Student: What surface of the target does this binder cover?

Tutor: A mostly helical patch on the Toprim domain of recombination protein RecR from Pelodictyon phaeoclathratiforme. Leucines, isoleucines and prolines lie there among charged side chains.

Student: The target sequence is: SVICVVESPVDMLAFEKTGHYKGLYHVLHGVISPLDGIGPDDIKVRELLLRFTMPQSPAVREVVLALNPTIEGETTALYLSKLLKPLGIHVTKIARGIP

The binder is an antibody Fv, numbered sequentially along each chain, and starts as: VH: QVQLVQSGAEVKKPGASVKVSCKAFGYTFTDVIIHWVRQAPGQGLEWVGWIFPKYGITNYAQKFQGRVTMTRDTSISTAYMELSRLRSDDTAVYYCARESEDLIKGLALVYWGQGTMVTVSS VL: DIQMTQSPSSVSASVGDRVTIACRASQSIIIFLNWYQQRPGKAPQLLIYAANKLYSGVPSRFSGSGSGTDFTLTINSLQPEDFATYYCQQGYVLSPTFGGGTKLEIK

Co-folded model of the target and the binder:
């Protein structure tokens, strides 16, 4: 199955309203921002990784990164890719615009 | 071939600043994070910080926050580390190092510069 | 910060010996542990990434194992060129940290 990663619940709802996606979501509740002192432990990165490393977890082989096209969003996407790919997860990044 | 070439050795007095350069070759400079790592004589490796050249955003070790500034010039594919208010215990070899473009290697530091010796003495 | 503790700090061994170096993280880093070799006067070189993956060109006598908090680097059949200092490094968070190093001396 596929997990779509978004920054916030509002982003999840906007993505859902497109009607094109039927898979699971993971909401980070933020983005990595070194200038603001926001690191991976301050957002739901650990919880995302547990979805792939727990023995009883469903076989999830693909993650779609649907983060906003901001400096922080791009930095977060790069970081997540560097963690997910070594775990054998196929990672797709898509751009999210503000309507 | 990927190569990182650093500026030459520096001798400084306490209270001064030093700016070390790291010129990158053989890859798209803006796409890959560059880290700075130092090593005092006879000591281990100590992470100083990194810069993402695409956006110029940085992350510094808490120990260096307020004294270190990392910048880059994308037109000449060069990263810089400036350390201010130097003390004798800042005497070290300073390395720039690059992450892999291959994301499967995560945050491993694959390519290293030759190092720049900074000596702080009165 | 995630603290990385290496042991031993130094070891003396002979050519042909098997050497094991330990690295412990203060919290789980899953598999995001890298190993580096540093020969005297040279920059460090990547040996192993993701706990147990050999970097390109690294001899097969090097191996890594572990996950979570406890990791090991093993050198089988030690060679003269393996005389160096070895460092572990966590790459789990955006502020990576290094172990204190293990100096391998050949008797």
């Amino acid at each position: 199955s596929v997990i779509c990663v978004v920054e916030s619940p509002v982003d999840m709802l906007a993505f859902e309203k497109t009607g094109h996606y039927k898979g699971l979501y993971h909401v980070l509740h933020g983005v990595i921002s070194p200038l603001d002192g926001i690191g991976p432990d301050d957002i739901k990165v650990r919880e995302l990784l547990l979805r792939f490393t727990m023995p009883q977890s469903p076989a999830v082989r693909e993650v779609v990164l649907a983060l906003n096209p901001t400096i922080e969003g791009e930095t977060t996407a790069l970081y997540l890719s560097k963690l997910l790919k070594p775990l054998g997860i196929h990672v797709t990044k898509i751009a999210r615009g503000i309507p | 071939q990927v190569q990182l070439v650093q500026s030459g050795a520096e001798v400084k007095k306490p209270g001064a600043s030093v700016k070390v350069s790291c010129k990158a070759f053989g890859y798209t400079f803006t796409d890959v994070i560059i880290h700075w790592v130092r090593q005092a004589p006879g000591q281990g490796l100590e992470w100083v910080g990194w810069i993402f050249p695409k956006y110029g955003i940085t992350n510094y070790a808490q120990k260096f926050q307020g004294r270190v500034t990392m910048t880059r010039d994308t037109s000449i594919s060069t990263a810089y580390m400036e350390l201010s208010r130097l003390r004798s215990d800042d005497t070290a070899v300073y390395y720039c190092a690059r992450e892999s473009e291959d994301l499967i290697k995560g945050l491993a530091l694959v390519y290293w510069g030759q190092g720049t010796m900074v000596t702080v003495s009165s | 910060d995630i603290q990385m503790t290496q042991s031993p700090s130094s070891v003396s061994a002979s050519v042909g010996d098997r050497v094991t170096i330990a690295c412990r993280a203060s919290q789980s880093i899953i598999i995001f542990l890298n190993w580096y070799q540093q020969r005297p006067g040279k920059a460090p070189q990547l040996l192993i990434y993701a706990a147990n993956k050999l970097y390109s060109g690294v001899p097969s006598r090097f191996s890594g194992s572990g996950s979570g908090t406890d990791f090991t680097l093993t050198i089988n059949s030690l060679q003269p060129e393996d005389f160096a200092t070895y460092y572990c490094q966590q790459g789990y968070v955006l502020s990576p940290t290094f172990g204190g190093g293990t100096k391998l001396e050949i008797k």

Tutor: All structures and binding effects here are model predictions, so experiments might show something else. Each round makes a replacement in the template, the best design so far.

Student: How does round one, heavy Ile57Val in CDR-H2, fare?

Tutor: It is predicted to be tolerated. Isoleucine rests against target Ile71, while the shorter valine meets target Pro34 instead. One hydrophobic contact seems to substitute for another, and the template stays.

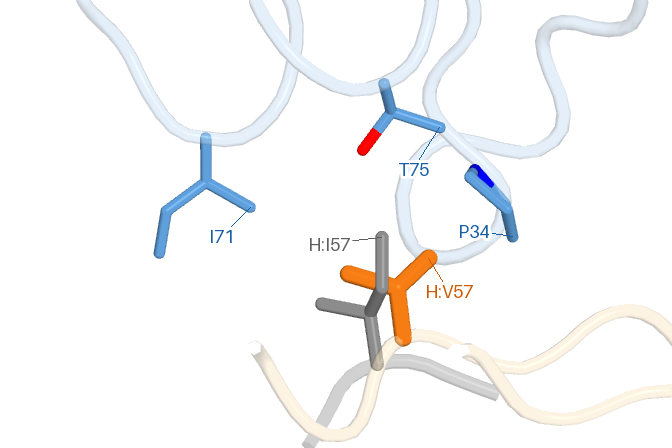
Heavy Ile57Val, with the old side chain gray, the new one orange, and target Pro34, Ile71 and Thr75 blue. Each close-up shows one of several predicted models, with close polar atoms joined by dashes; the text counts only contacts that most of the models share.

Student: And heavy Phe52Trp, in the same loop?

Tutor: That is predicted to be severely damaging to this template. Phenylalanine lies against target Leu78, but the tryptophan variant cannot be placed reliably, so contacts offer no explanation.

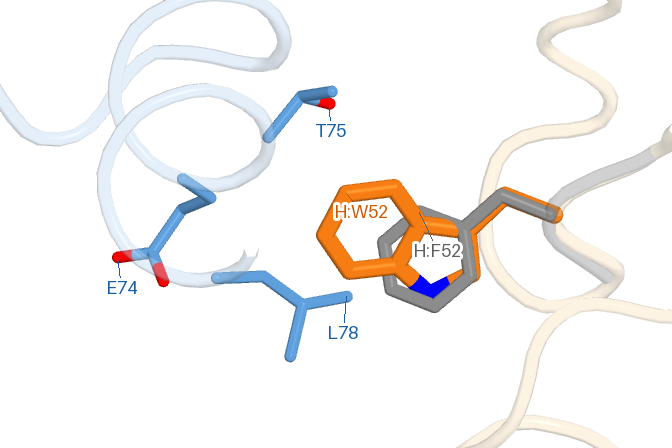
Heavy Phe52Trp laid onto the earlier design's pose, with target Glu74, Thr75 and Leu78.

Student: What about heavy Thr58Leu, also in CDR-H2?

Tutor: It is predicted to be damaging, so threonine stays. That small polar residue only grazes target Pro34, and with no dependable structure for the leucine variant, the cause is unclear.

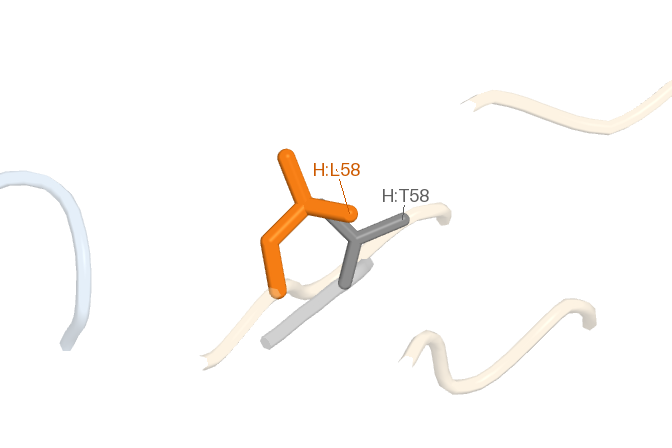
Heavy Thr58Leu, with no target residue near enough to draw.

Student: What does heavy Ile104Ser do in CDR-H3?

Tutor: This replacement is predicted to be advantageous and enters the template. Isoleucine merely brushes target Lys85 and Pro86, whereas serine settles against Lys85. Heavy Leu103 trades target Lys85 for Leu78, and light Tyr92 gains target Arg46 and Leu83. A small polar residue may suit the lysine's surroundings and let the interface resettle.

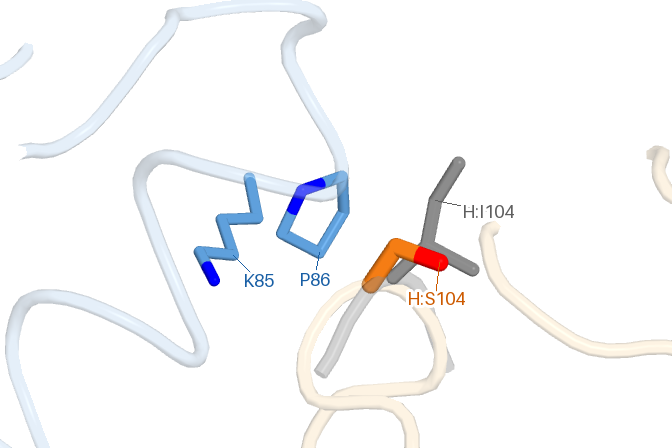
Heavy Ile104Ser beside target Lys85 and Pro86.

Student: And heavy Gly106Arg, further along that loop?

Tutor: The effect is predicted to be severely damaging, and glycine remains. It lightly touches target Lys82 and Pro86. The variant's placement is uncertain, but there may be no room for a side chain.

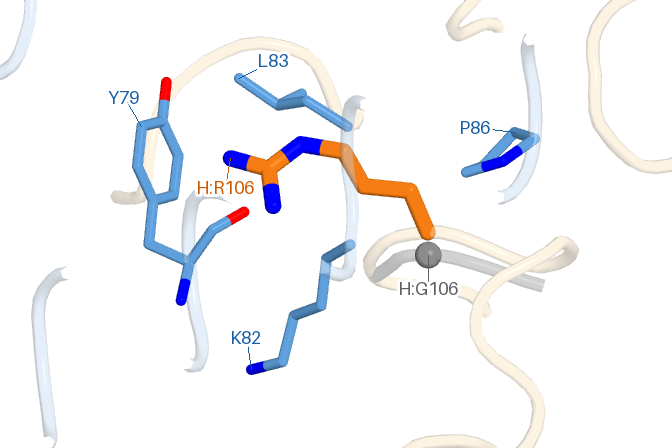
Heavy Gly106Arg laid onto the earlier design's pose, with target Tyr79, Lys82, Leu83 and Pro86.

Student: How about heavy Gly106Gln?

Tutor: Glutamine too is predicted to be severely damaging and is dropped. Again no trustworthy structure emerges. Since glutamine is neutral, repulsion from target Lys82 cannot explain both results.

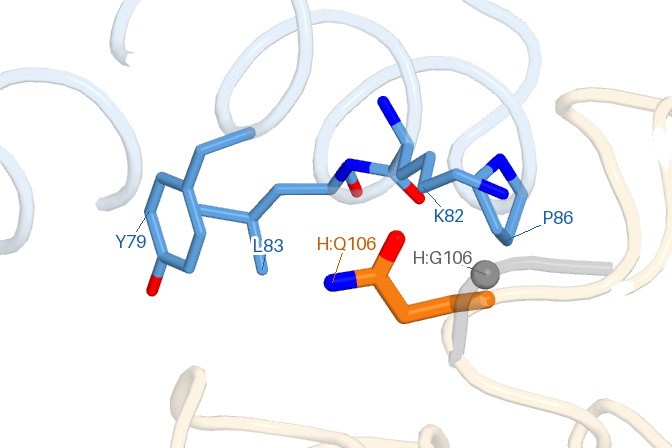
Heavy Gly106Gln with target Tyr79, Lys82, Leu83 and Pro86.

Student: What happens with heavy Thr58Trp?

Tutor: It is predicted to be tolerated. The broad ring turns a glancing touch on target Pro34 into fuller contact, without evident benefit, so the template keeps threonine. Bulk alone therefore seems unlikely to explain leucine's result.

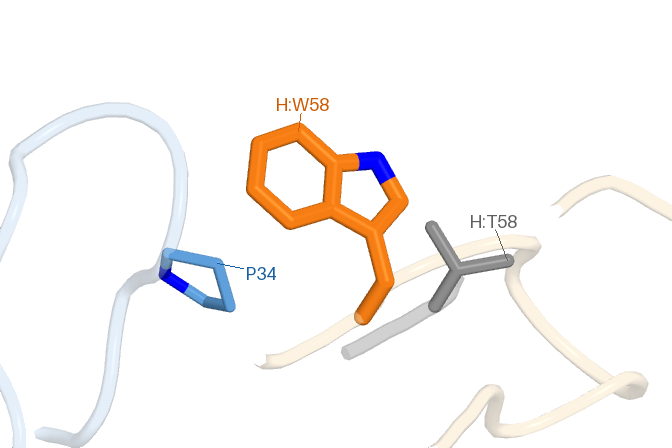
Heavy Thr58Trp next to target Pro34.

Student: And light Leu94Ile, in CDR-L3?

Tutor: This round is predicted to be neutral, leaving the template unchanged. Both isomers nestle against target Ile32, Pro40 and Tyr79, so this hydrophobic patch appears to accept either branching pattern.

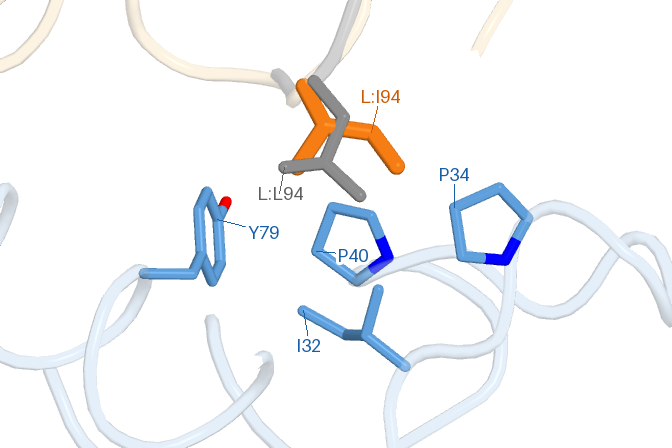
Light Leu94Ile among target Ile32, Pro34, Pro40 and Tyr79.

Student: How does heavy Phe52Trp fare on the current template?

Tutor: Here it is predicted to be advantageous, and it is carried forward. Phenylalanine contacts only target Leu78, while the larger indole also covers Glu74 and Thr75, which plausibly accounts for the gain. The template differs from round two's only by heavy Ser104, so context seems to matter, although the contacts do not show how.

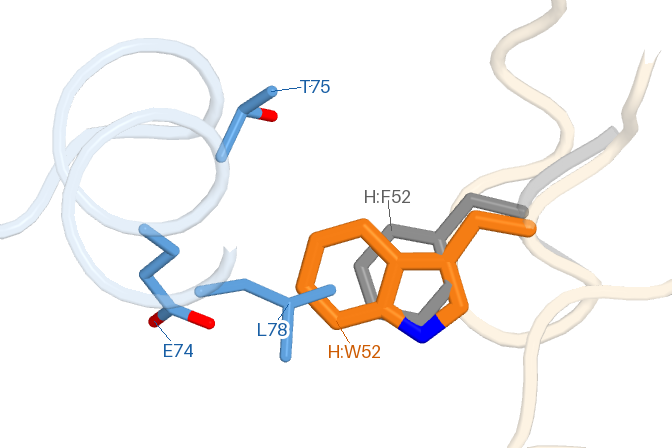
Heavy Phe52Trp with target Glu74, Thr75 and Leu78.

Student: What about heavy Trp52Lys?

Tutor: Lysine is predicted to be severely damaging, so tryptophan stays. The variant has no reliable placement, but a flexible, charged chain probably cannot reproduce the ring's broad contact with target Glu74, Thr75 and Leu78.

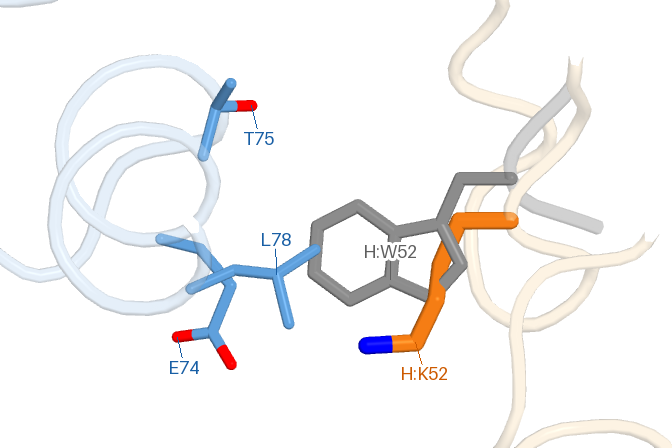
Heavy Trp52Lys with target Glu74, Thr75 and Leu78.

Student: And heavy Leu107Ser, in CDR-H3?

Tutor: Serine is predicted to be advantageous and joins the template. Leucine presses on target Lys82, which serine hardly reaches. Reduced contact does not itself explain a gain, but a small polar neighbour may suit that charged lysine better than a bulky hydrophobic one.

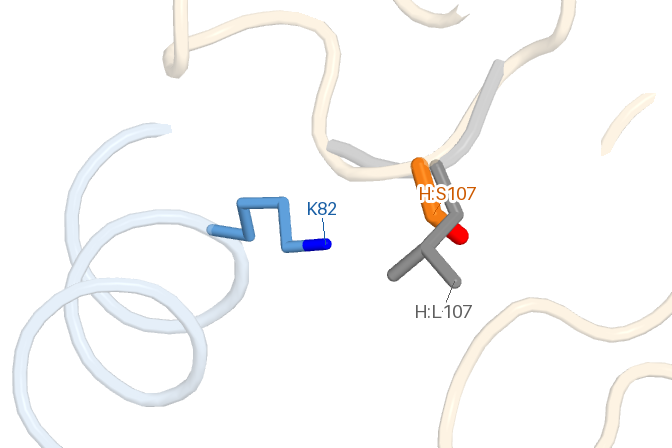
Heavy Leu107Ser beside target Lys82.

Student: What comes of heavy Leu103Glu, in the same loop?

Tutor: It is predicted to be tolerated. Leucine leans on target Leu78 and Lys82. Glutamate lies along target Ser81, Lys82 and Lys85, forming salt bridges with Lys85 and Lys93. Losing the hydrophobic contact and stripping water from the charges may offset those bridges. The template retains leucine.

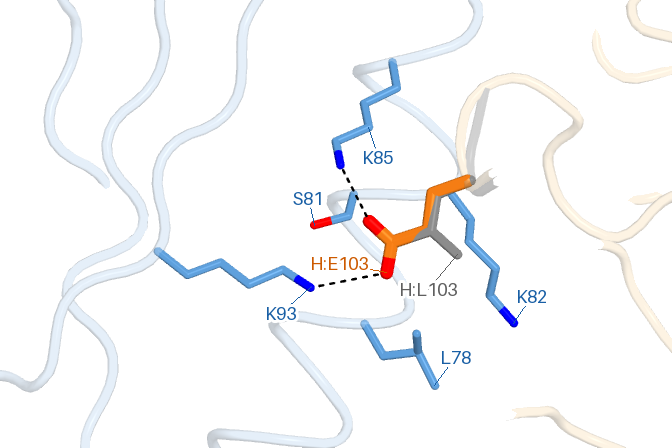
Heavy Leu103Glu with target Leu78, Ser81, Lys82, Lys85 and Lys93.

Student: And heavy Gly106Asp?

Tutor: That is predicted to be severely damaging and is not kept. Like glycine, aspartate only skims target Lys82 and Pro86, while heavy Leu103 gains target Lys85, so the contacts leave the loss unexplained. With positive, neutral and negative replacements all disfavored, the loop may need glycine's small size or backbone freedom.

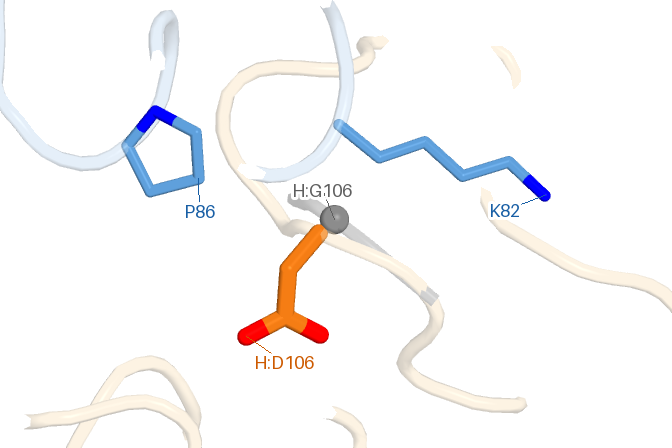
Heavy Gly106Asp near target Lys82 and Pro86.

Student: How does light Gly91Pro do in CDR-L3?

Tutor: Proline is predicted to be tolerated. Glycine's faint touch on target Leu83 disappears, heavy Ile33 loses target Leu78, and light Phe32 loses target Pro86. A new hydrogen bond from heavy Ser107 to target Lys82 may compensate. The template is unchanged.

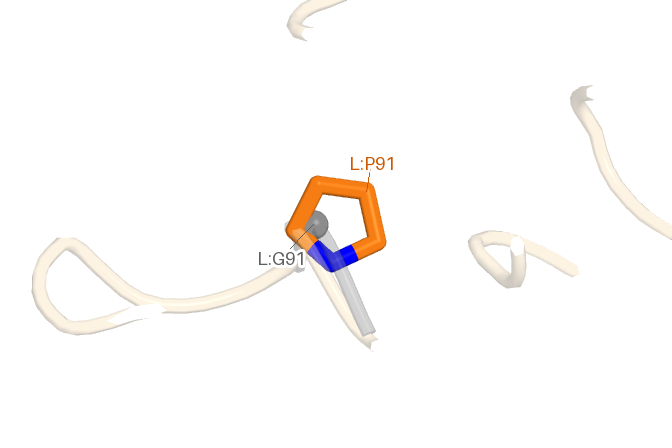
Light Gly91Pro, with no target residue close enough to show.

Student: What about light Phe32Tyr, in CDR-L1?

Tutor: The replacement is predicted to be neutral, so phenylalanine stays. Both rings contact target Leu83 and Pro86, but tyrosine exchanges Leu87 for Leu49 and hydrogen-bonds to the Leu83 backbone. Light Tyr92 leaves target Leu49 for Pro40 and a hydrogen bond to Asp41, while light Leu94 shifts from target Pro40 to Pro34. These exchanges apparently cancel.

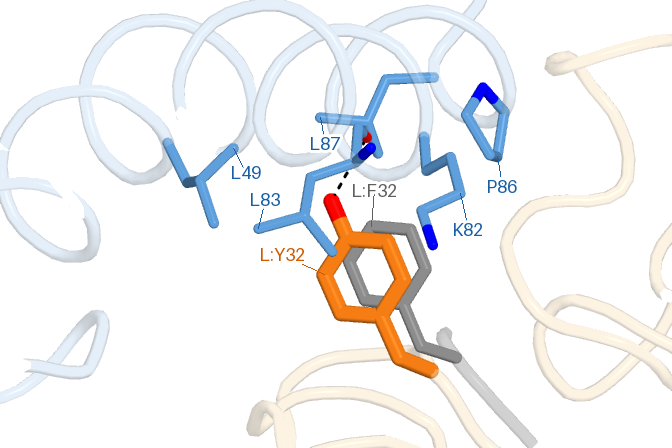
Light Phe32Tyr with target Leu49, Lys82, Leu83, Pro86 and Leu87.

Student: Which design ranks highest overall?

Tutor: The one carrying heavy Phe52Trp, Ile104Ser and Leu107Ser. Together they are predicted to be strongly advantageous over the start, and the interface is modelled with confidence. Its sequence is: VH: QVQLVQSGAEVKKPGASVKVSCKAFGYTFTDVIIHWVRQAPGQGLEWVGWIWPKYGITNYAQKFQGRVTMTRDTSISTAYMELSRLRSDDTAVYYCARESEDLSKGSALVYWGQGTMVTVSS VL: DIQMTQSPSSVSASVGDRVTIACRASQSIIIFLNWYQQRPGKAPQLLIYAANKLYSGVPSRFSGSGSGTDFTLTINSLQPEDFATYYCQQGYVLSPTFGGGTKLEIK

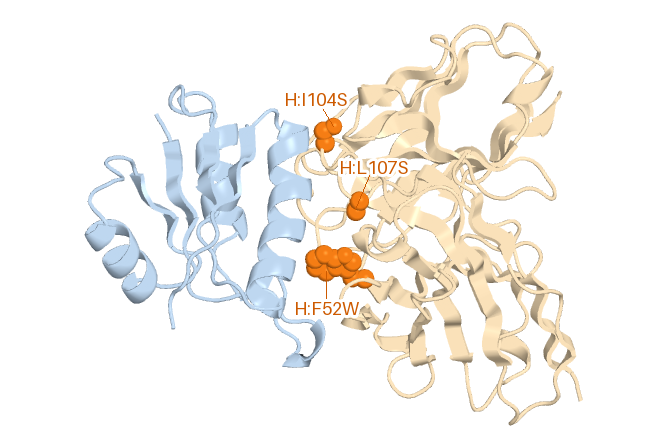
The whole final complex, with the target pale blue, the binder pale orange, and side chains that differ from the start as orange spheres.

Student: So what does this target want from a binder?

Tutor: The predictions favor aromatic and aliphatic cover for its helical face. Heavy Trp52 spans target Glu74, Thr75 and Leu78, supported by heavy Ile33 and Leu103 on target Leu78, and heavy Tyr55 and Ile57 on target Ile71. Light Ile30, Ile31, Phe32 and Tyr92 cover target Leu49, Leu83, Pro86 and Leu87, while a branched hydrophobic residue at light 94 meets target Ile32, Pro40 and Tyr79.

Around target Lys82 and Lys85, they favor small polar residues at heavy 104 and 107, with heavy Glu99 forming a salt bridge to that first lysine. They argue against replacing heavy Gly106, or placing lysine at heavy 52 or leucine at heavy 58. Extra salt bridges and hydrogen bonds bring no clear predicted gain here when other contacts are given up in exchange.